# Nanobody design against Campylobacter acyl carrier protein

The starting design was a 114-residue nanobody (VHH) directed at acyl carrier protein from Campylobacter. Every structure and binding effect described here was computed, not measured.

Target sequence: MQQIKQFFKNIGREDLDENSQNLLSSGLIDSLDIMAFIAEVQKHYKKPFLLGGGGGVEPNDFENFENIKKLIERVML

Starting nanobody: QVQLQESGGGLVQAGGSLRLSCAASGSISSYLFAGWYRQAPGKQREFVAISLWSLRDYAGSVKGRFTISRDNAKNTVYLQMNSLEPEDTAVYYCNVFGGLVEYWGQGTQVTVSA

Co-folded model of the target and the binder:
């Protein structure tokens, strides 16, 4: 969870934390935030964030920190 | 694996409109992001518009005037540019990004005369 908070901080979103809910559906984050976040994740793990092909990334994957954690574990770890 | 080709640029008078197209050589449905960037002479490339799922976001300087869209059946990304200003003069690049690789087009020149 702290790593995810740091990723958001690095893109200027220090206002977000593990208690933030409905991030995408409420409009709290937008597509530019998601793109910047993914770039930070790729920079940290030094490998591509696999979003296409058979990987299946959905809007719900970005709704809260727990879902983001599961997404990163699924595609990066 | 995917090649992108922009078209639709050209010379237009201020207040006019252009529609840029970005044709992909393969399916773009596997790339979550499609976007447009521009670079004016002597300046750094800047963000213009991005599409992700149903989300569309724009640089403040073009919001309300430009509209990004995509047609998955034609594997094409569009940028509708209305109310063009001389400050919009730049080479416009499209890109797609899905995490595996980022692909860029060669660019299309847009020149807006006063």
């Amino acid at each position: 969870m702290q790593q995810i908070k740091q990723f958001f901080k690095n893109i200027g979103r220090e206002d977000l934390d593990e208690n933030s809910q409905n991030l995408l559906s409420s409009g709290l984050i937008d597509s530019l935030d998601i793109m910047a976040f993914i770039a930070e994740v790729q920079k940290h793990y030094k490998k591509p964030f696999l979003l296409g092909g058979g990987g299946g990334v959905e809007p719900n994957d970005f709704e809260n920190f727990e879902n983001i954690k599961k997404l990163i574990e699924r595609v990066m770890l | 694996q995917v090649q992108l080709q922009e078209s639709g640029g050209g010379l237009v008078q201020a207040g006019g409109s252009l529609r840029l197209s970005c044709a992909a050589s393969g399916s773009i449905s596997s790339y979550l992001f499609a976007g447009w960037y521009r670079q004016a002479p002597g300046k750094q490339r800047e963000f213009v518009a991005i599409s992700l799922w149903s989300l569309r976001d724009y640089a403040g300087s073009v919001k309300g005037r430009f509209t990004i869209s995509r047609d998955n059946a034609k594997n094409t990304v569009y940028l509708q540019m209305n109310s063009l200003e001389p400050e919009d003069t730049a080479v416009y690049y499209c890109n797609v990004f899905g995490g595996l690789v980022e692909y860029w087009g060669q660019g299309t020149q847009v020149t807006v005369s006063a």

Numbering is sequential along each chain and follows no antibody scheme.

The modelled interface was largely hydrophobic. Binder Phe33 (CDR1), Ile50 and Leu52 (CDR2) and Phe97 (CDR3) covered a helical face formed by target Ser31, Ile34, Met35 and Ile38, with framework Phe47 alongside on target Leu32. Binder Trp53 lay against target Leu24, Val57, Glu58, Pro59 and Phe62. Binder Asp57 hydrogen-bonded to target Ser31, close to the like charge of target Asp30. The tip of CDR3 skimmed the target loop around Pro48 to Leu51.

Each candidate was made from the parent sequence, meaning the best design at that point.

## Candidate 1

I50L/L55K/D57F, compared with the parent sequence, produced looser predicted binding. These CDR2 positions had contacted target Met35, Leu24, Asp30 and Ser31, and the variant could not be placed reliably. Phenylalanine cannot make the side-chain hydrogen bonds of aspartate, a plausible cost, although the replacements were not separated here.

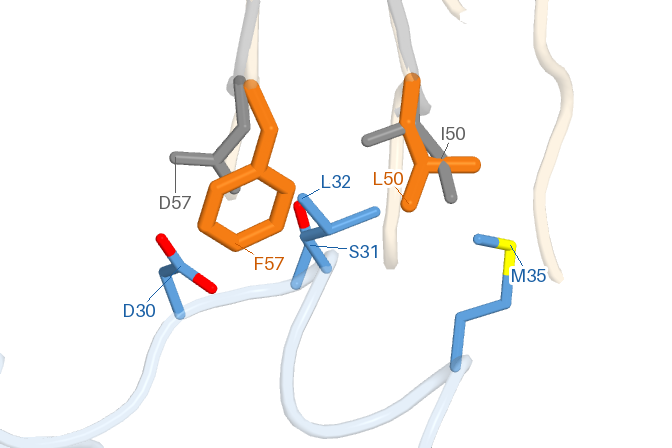
D57F and I50L overlaid on the parent pose near target Asp30, Ser31, Leu32 and Met35, with old side chains gray, new ones orange and target residues blue. Each close-up shows one of several predicted models, with close polar atoms joined by dashes; a bond that most other predictions lack is treated as absent in the text.

## Candidate 2

The computed consequence of L32F/G99D/L100F was weakened binding. Binder Leu32 had rested on target Leu51 and Val57, while binder Gly99 and Leu100 only grazed the region around target Pro48. No dependable pose emerged. Added bulk or a charge beside a hydrophobic loop may have been responsible.

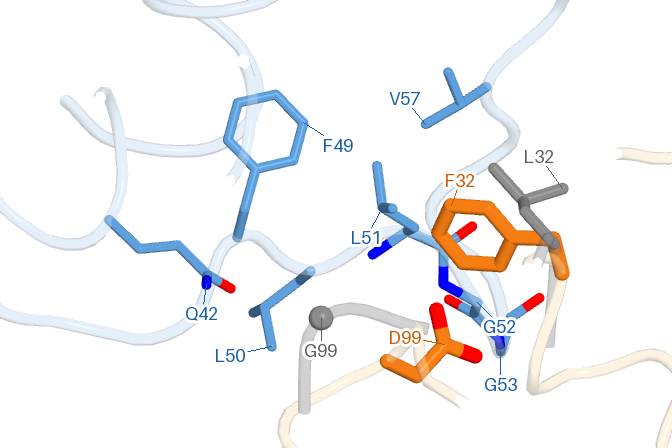
L32F and G99D overlaid on the parent pose near target Phe49, Leu51 and Val57.

## Candidate 3

With L32F/W53Y, the binder was predicted to bind more loosely, and its position became uncertain. Tyrosine is smaller and more polar than tryptophan and may have covered target Val57, Pro59 and Phe62 less well. However, L32F was shared with candidate 2 and could also have been the cause.

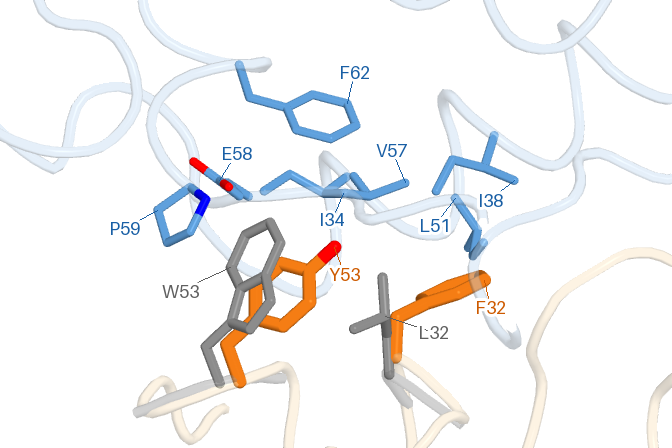
W53Y and L32F overlaid on the parent pose near target Leu51, Val57, Pro59 and Phe62.

## Candidate 4

According to the prediction, I50L/L100Y made the binder better at holding the target. Binder Ile50 had touched only target Met35, whereas leucine, which branches farther from the backbone, also reached target Ser31 and Leu32. In CDR3, Tyr100 turned a glancing contact with target Pro48 into packing against Pro48 and target Leu50. Either gain could have helped, and both replacements entered the parent sequence.

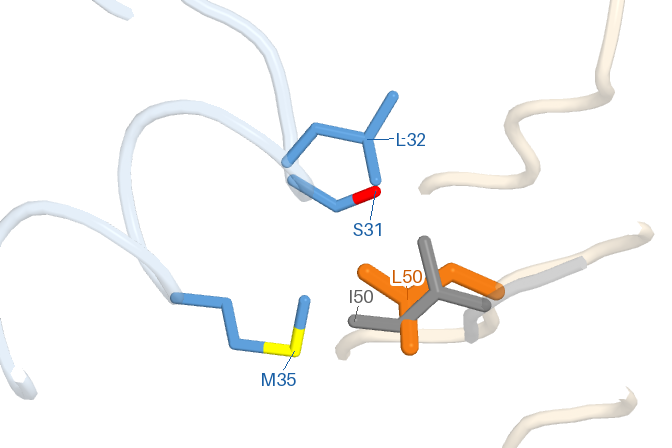
I50L beside target Ser31, Leu32 and Met35.

## Candidate 5

As a result of D57F alone, much predicted affinity was lost. Binder Asp57 had hydrogen-bonded to both the side chain and backbone of target Ser31, and without it no credible complex was found. Those bonds apparently mattered more than relieving the repulsion from target Asp30, though the ring may also have been too large.

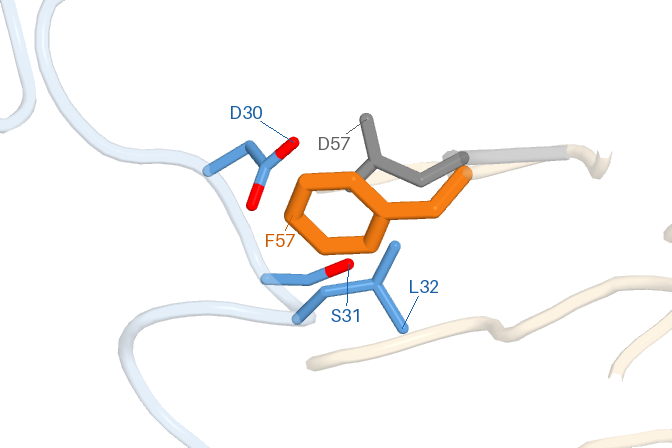
D57F overlaid on the parent pose near target Asp30, Ser31 and Leu32.

## Candidate 6

The modelled grip of the D57F/G98E variant loosened sharply. Binder Gly98 had only brushed target Phe49 and Leu51, and the unsettled pose left the contacts of glutamate unknown. Since D57F alone had caused a large loss, this said little about G98E.

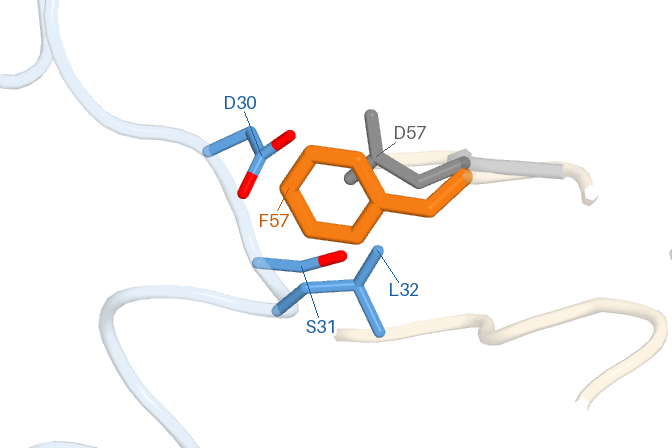
D57F overlaid on the parent pose beside target Asp30 and Ser31.

## Candidate 7

Y100P produced predicted binding about equivalent to that of the parent sequence. Proline kept the contact with target Leu50 and gave up the one with Pro48. A compact nonpolar ring seemed sufficient at this stage, but it offered no clear advantage, and Tyr100 stayed.

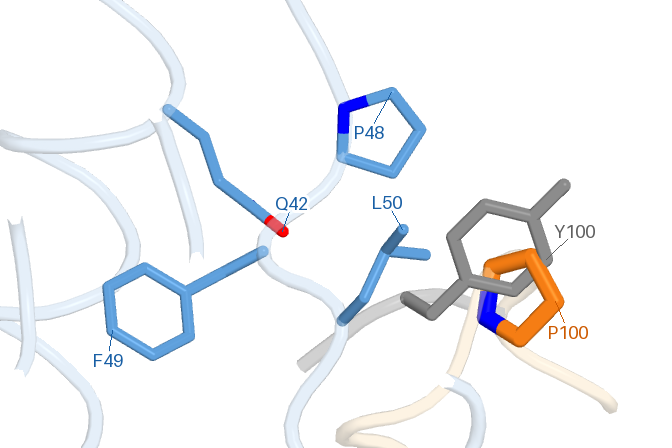
Y100P near target Pro48, Phe49 and Leu50.

## Candidate 8

The consequence of L32P/L55K/G98E was greatly strengthened binding in the model. Where glycine had made only slight contact, binder Glu98 lay against target Leu50 and Leu51 and hydrogen-bonded to the backbone of Leu51 and Gly52. A glycine-rich loop such as this leaves backbone groups accessible to a polar partner. Nearby, binder Tyr100 gained contacts with target Gln42 and Lys47, including a hydrogen bond to the Lys47 backbone.

The other replacements trimmed contacts: binder Pro32 kept target Leu51 but left Val57, and binder Lys55 kept target Leu24 but left Ser31. Proline may have stiffened CDR1, and lysine may have suited the acidic surroundings of target Asp30. Individual contributions were unresolved, and all three were carried forward.

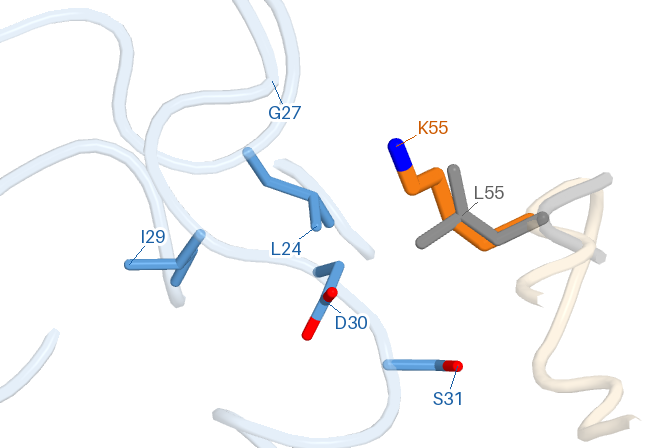
L55K near target Leu24, Asp30 and Ser31.

## Candidate 9

With F33L/L52Y/Y100D, the binder was expected to bind far more loosely, and no orientation was convincing. Binder Phe33 had spanned target Ile34, Met35, Ile38 and Leu51, with binder Leu52 beside it on Ser31 and Ile34. Shrinking one and enlarging the other may have spoiled that fit, while aspartate removed the ring that had lain along target Lys47 and Pro48.

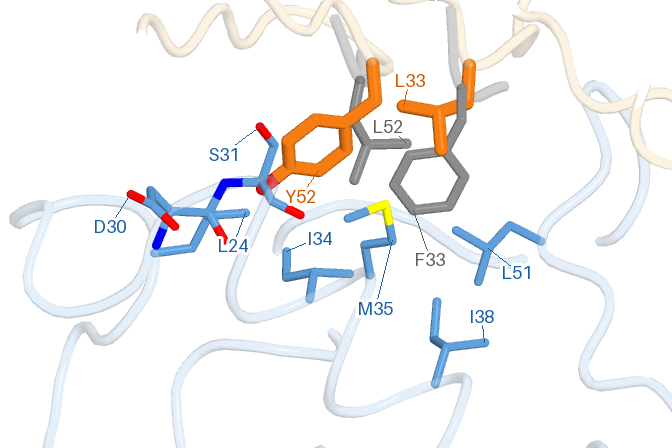
F33L and L52Y overlaid on the parent pose near target Ser31, Ile34, Met35 and Ile38.

## Candidate 10

The prediction for L50I/E98P/G99A was a binder much worse at holding the target. Binder Ile50 lost target Ser31. Binder Pro98 touched target Phe49 and Leu51 but made none of glutamate's hydrogen bonds, and Ala99 found no lasting contact. The unchanged Tyr100 also let go of target Gln42 and Lys47, suggesting that the CDR3 contacts depended on one another.

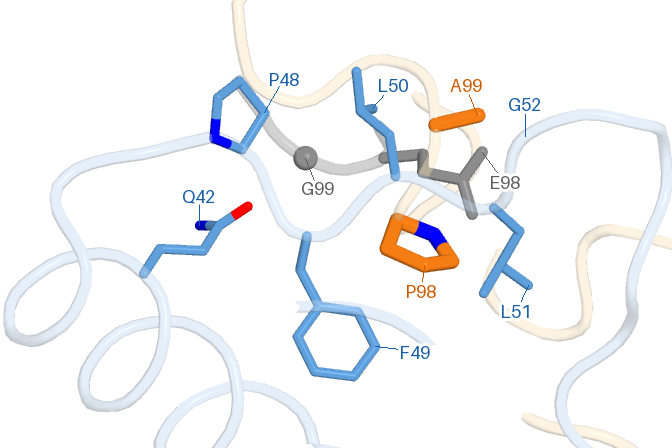
E98P and G99A near target Phe49, Leu50, Leu51 and Gly52.

## Candidate 11

As a result of P32L/L50I/E98G, computed affinity fell steeply. These reversions moved binder residue 32 from target Leu51 to Val57, withdrew residue 50 from target Ser31, and left residue 98 just skimming target Phe49. Binder Tyr100 lost target Gln42 and its bond to Lys47. A new contact between binder Lys55 and target Asp30 did not compensate.

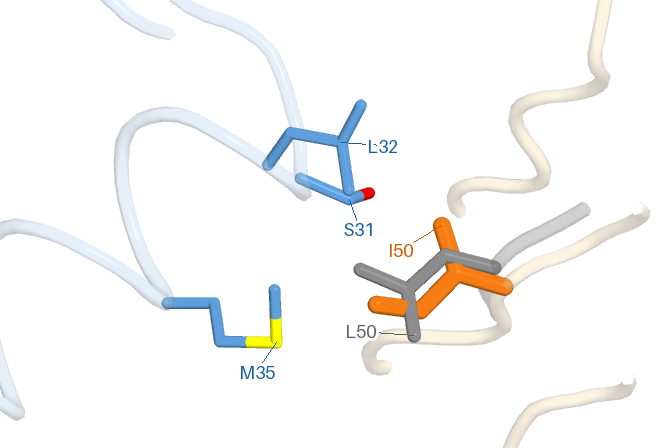
L50I beside target Ser31, Leu32 and Met35.

## Candidate 12

The predicted grip of the F97V variant tightened. Binder Phe97, in CDR3, had by now come to rest on target Met35, whereas valine made no persistent target contact. The contacts therefore did not explain the gain. A smaller, beta-branched residue may have eased crowding or supported the loop's shape. Val97 joined the parent sequence.

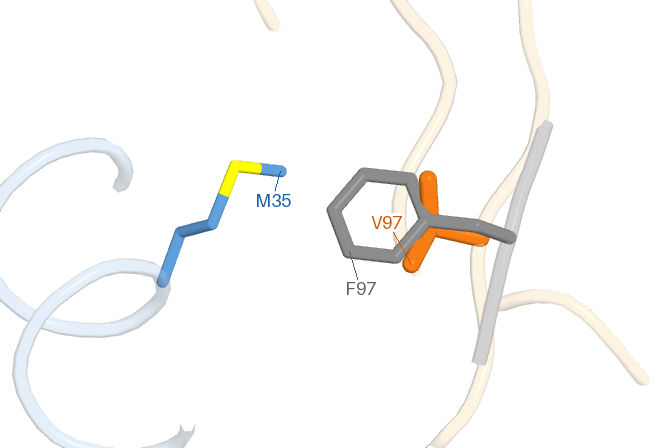
F97V near target Met35.

## Candidate 13

F33Y/L50S/W53P produced far looser predicted binding than the parent sequence, with no trustworthy pose. Tyrosine brought a hydroxyl toward the hydrophobic helix face, serine removed most of the side chain covering target Leu32 and Met35, and proline replaced the broad ring against target Pro59 and Phe62. Any of these could have undermined the nonpolar core.

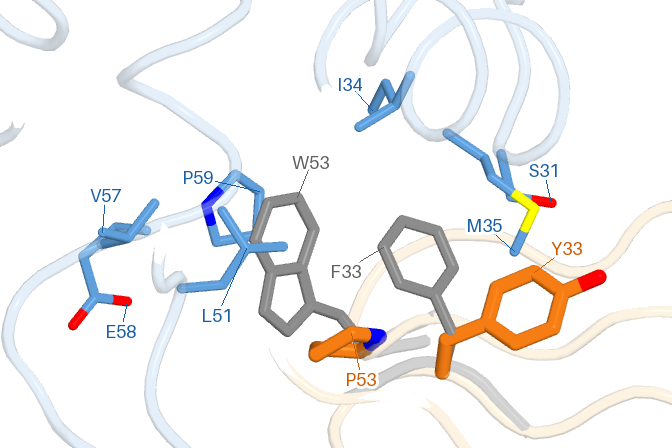
F33Y and W53P overlaid on the parent pose near target Ile34, Met35, Val57 and Pro59.

## Candidate 14

The computed consequence of D57W/Y100N was severely weakened binding, and the binder's placement was unresolved. Tryptophan put a large ring where aspartate had bonded to target Ser31, echoing D57F. Asparagine also offered less surface than tyrosine to target Gln42, Lys47 and Pro48.

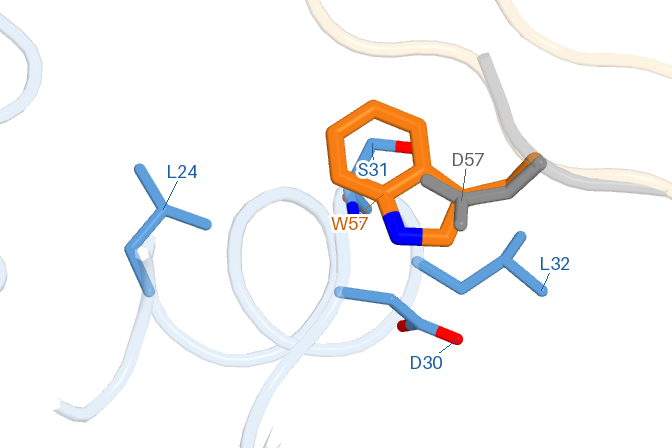
D57W overlaid on the parent pose near target Asp30, Ser31 and Leu32.

## Candidate 15

With E98G alone, the binder was predicted to bind much more loosely. Glycine kept neither the packing against target Leu50 and Leu51 nor the hydrogen bonds to the Leu51 and Gly52 backbone. This isolated binder Glu98 as a major contributor and suggested that it had supplied much of the gain in candidate 8.

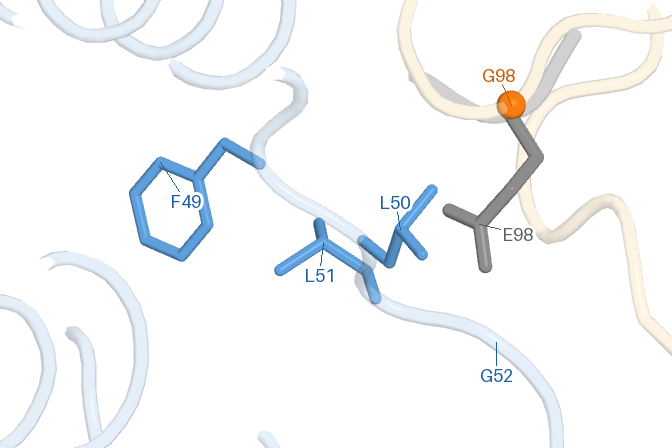
E98G near target Leu50, Leu51 and Gly52.

## Candidate 16

According to the prediction, S29N/F33Y/W53F made the binder far worse at holding the target. Binder Ser29 had been marginal, just reaching target Gly53, so the added hydroxyl at position 33 and the smaller ring at 53 were likelier causes. With no firm pose, that remained an inference.

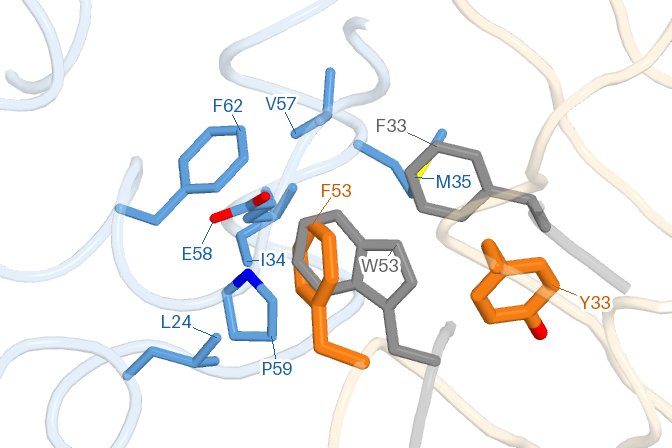
W53F and F33Y near target Leu24, Ile34, Met35, Pro59 and Phe62.

## Candidate 17

As a result of D57F on the updated parent sequence, predicted affinity dropped heavily. As in candidate 5, the binder could not be docked with confidence. The added CDR3 contacts apparently could not stand in for the hydrogen bonds to target Ser31.

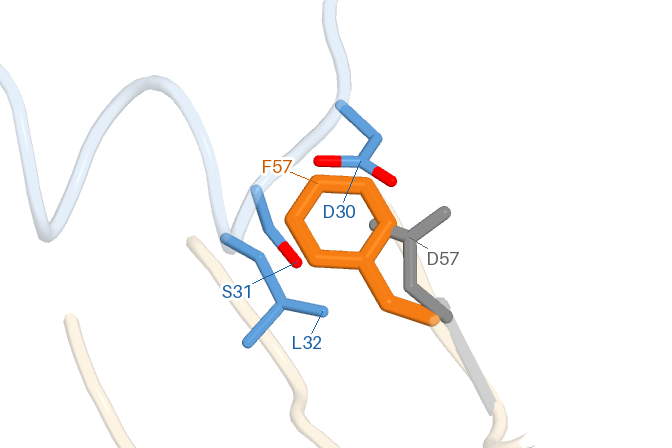
D57F overlaid on the parent pose next to target Asp30, Ser31 and Leu32.

## Candidate 18

The modelled grip of the D57P/Y100V variant loosened greatly, leaving no well-defined complex. Proline has neither a polar side chain nor a backbone NH to offer target Ser31. Valine was probably too short to reproduce tyrosine's contacts with target Gln42 and Lys47.

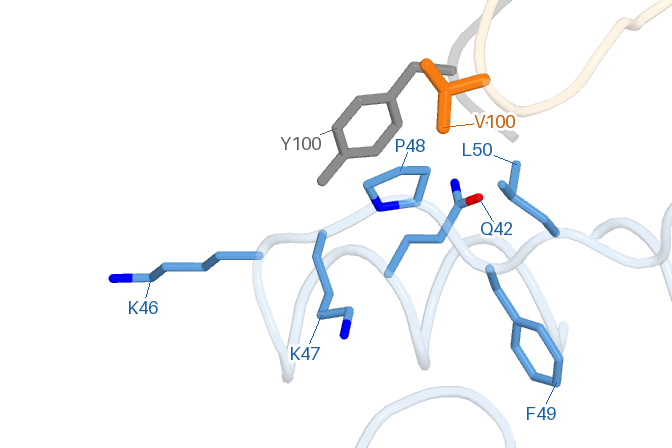
Y100V overlaid on the parent pose near target Gln42, Lys47 and Pro48.

## Candidate 19

D57N/E98Y/G99P produced far looser computed binding than the parent sequence, and the pose was indeterminate. Asparagine could in principle still have bonded to target Ser31. However, Glu98 was removed too, and proline may have distorted CDR3 beside target Phe49 and Leu50, so the need for a charge at binder position 57 stayed open.

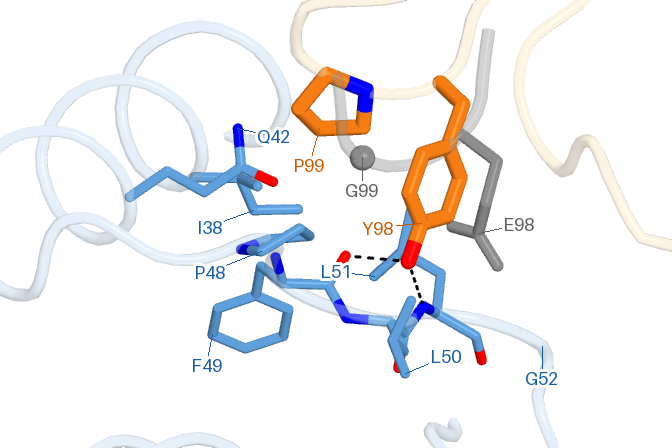
E98Y and G99P near target Phe49, Leu50, Leu51 and Gly52.

## Best design

Candidate 12 was best overall, carrying L32P/I50L/L55K/F97V/G98E/L100Y. It was predicted to bind far better than the starting design, with moderate confidence in the modelled interface.

Final nanobody: QVQLQESGGGLVQAGGSLRLSCAASGSISSYPFAGWYRQAPGKQREFVALSLWSKRDYAGSVKGRFTISRDNAKNTVYLQMNSLEPEDTAVYYCNVVEGYVEYWGQGTQVTVSA

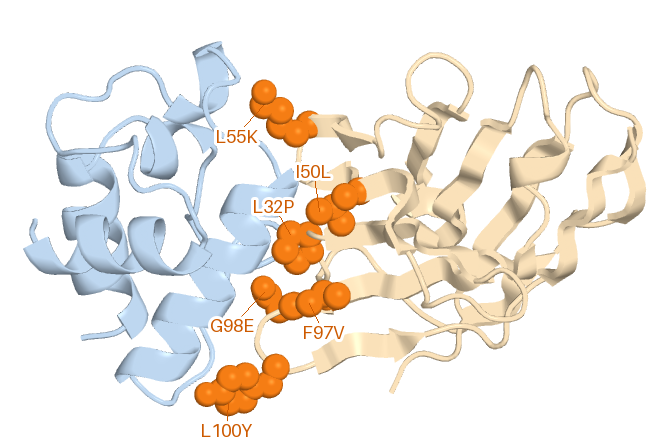
The final complex, with the target pale blue, the binder pale orange and side chains that differ from the start as orange spheres.

## What the predictions favored

The predictions favored a hydrophobic core with a polar anchor on each side. The anchors had the clearest support from single replacements: binder Asp57 bonded to target Ser31, despite nearby Asp30, and binder Glu98 bonded to the backbone of target Leu51 and Gly52.

Between them, the better designs kept binder Phe33, Leu50 and Leu52 on the helix from target Ser31 to Ile38, and the large Trp53 ring against target Leu24, Pro59 and Phe62. These positions were changed only in combinations, so their individual requirements were less certain.

At the edges, the smaller Val97 was preferred to phenylalanine. Tyr100 fitted along target Lys47 and Pro48, though proline had matched it before Glu98 arrived. Pro32 and Lys55 were compatible with the gain but never tested alone.

The changes to avoid were bulky aromatics at binder position 57, removal of Glu98 and, more tentatively, smaller or more polar side chains in the hydrophobic core.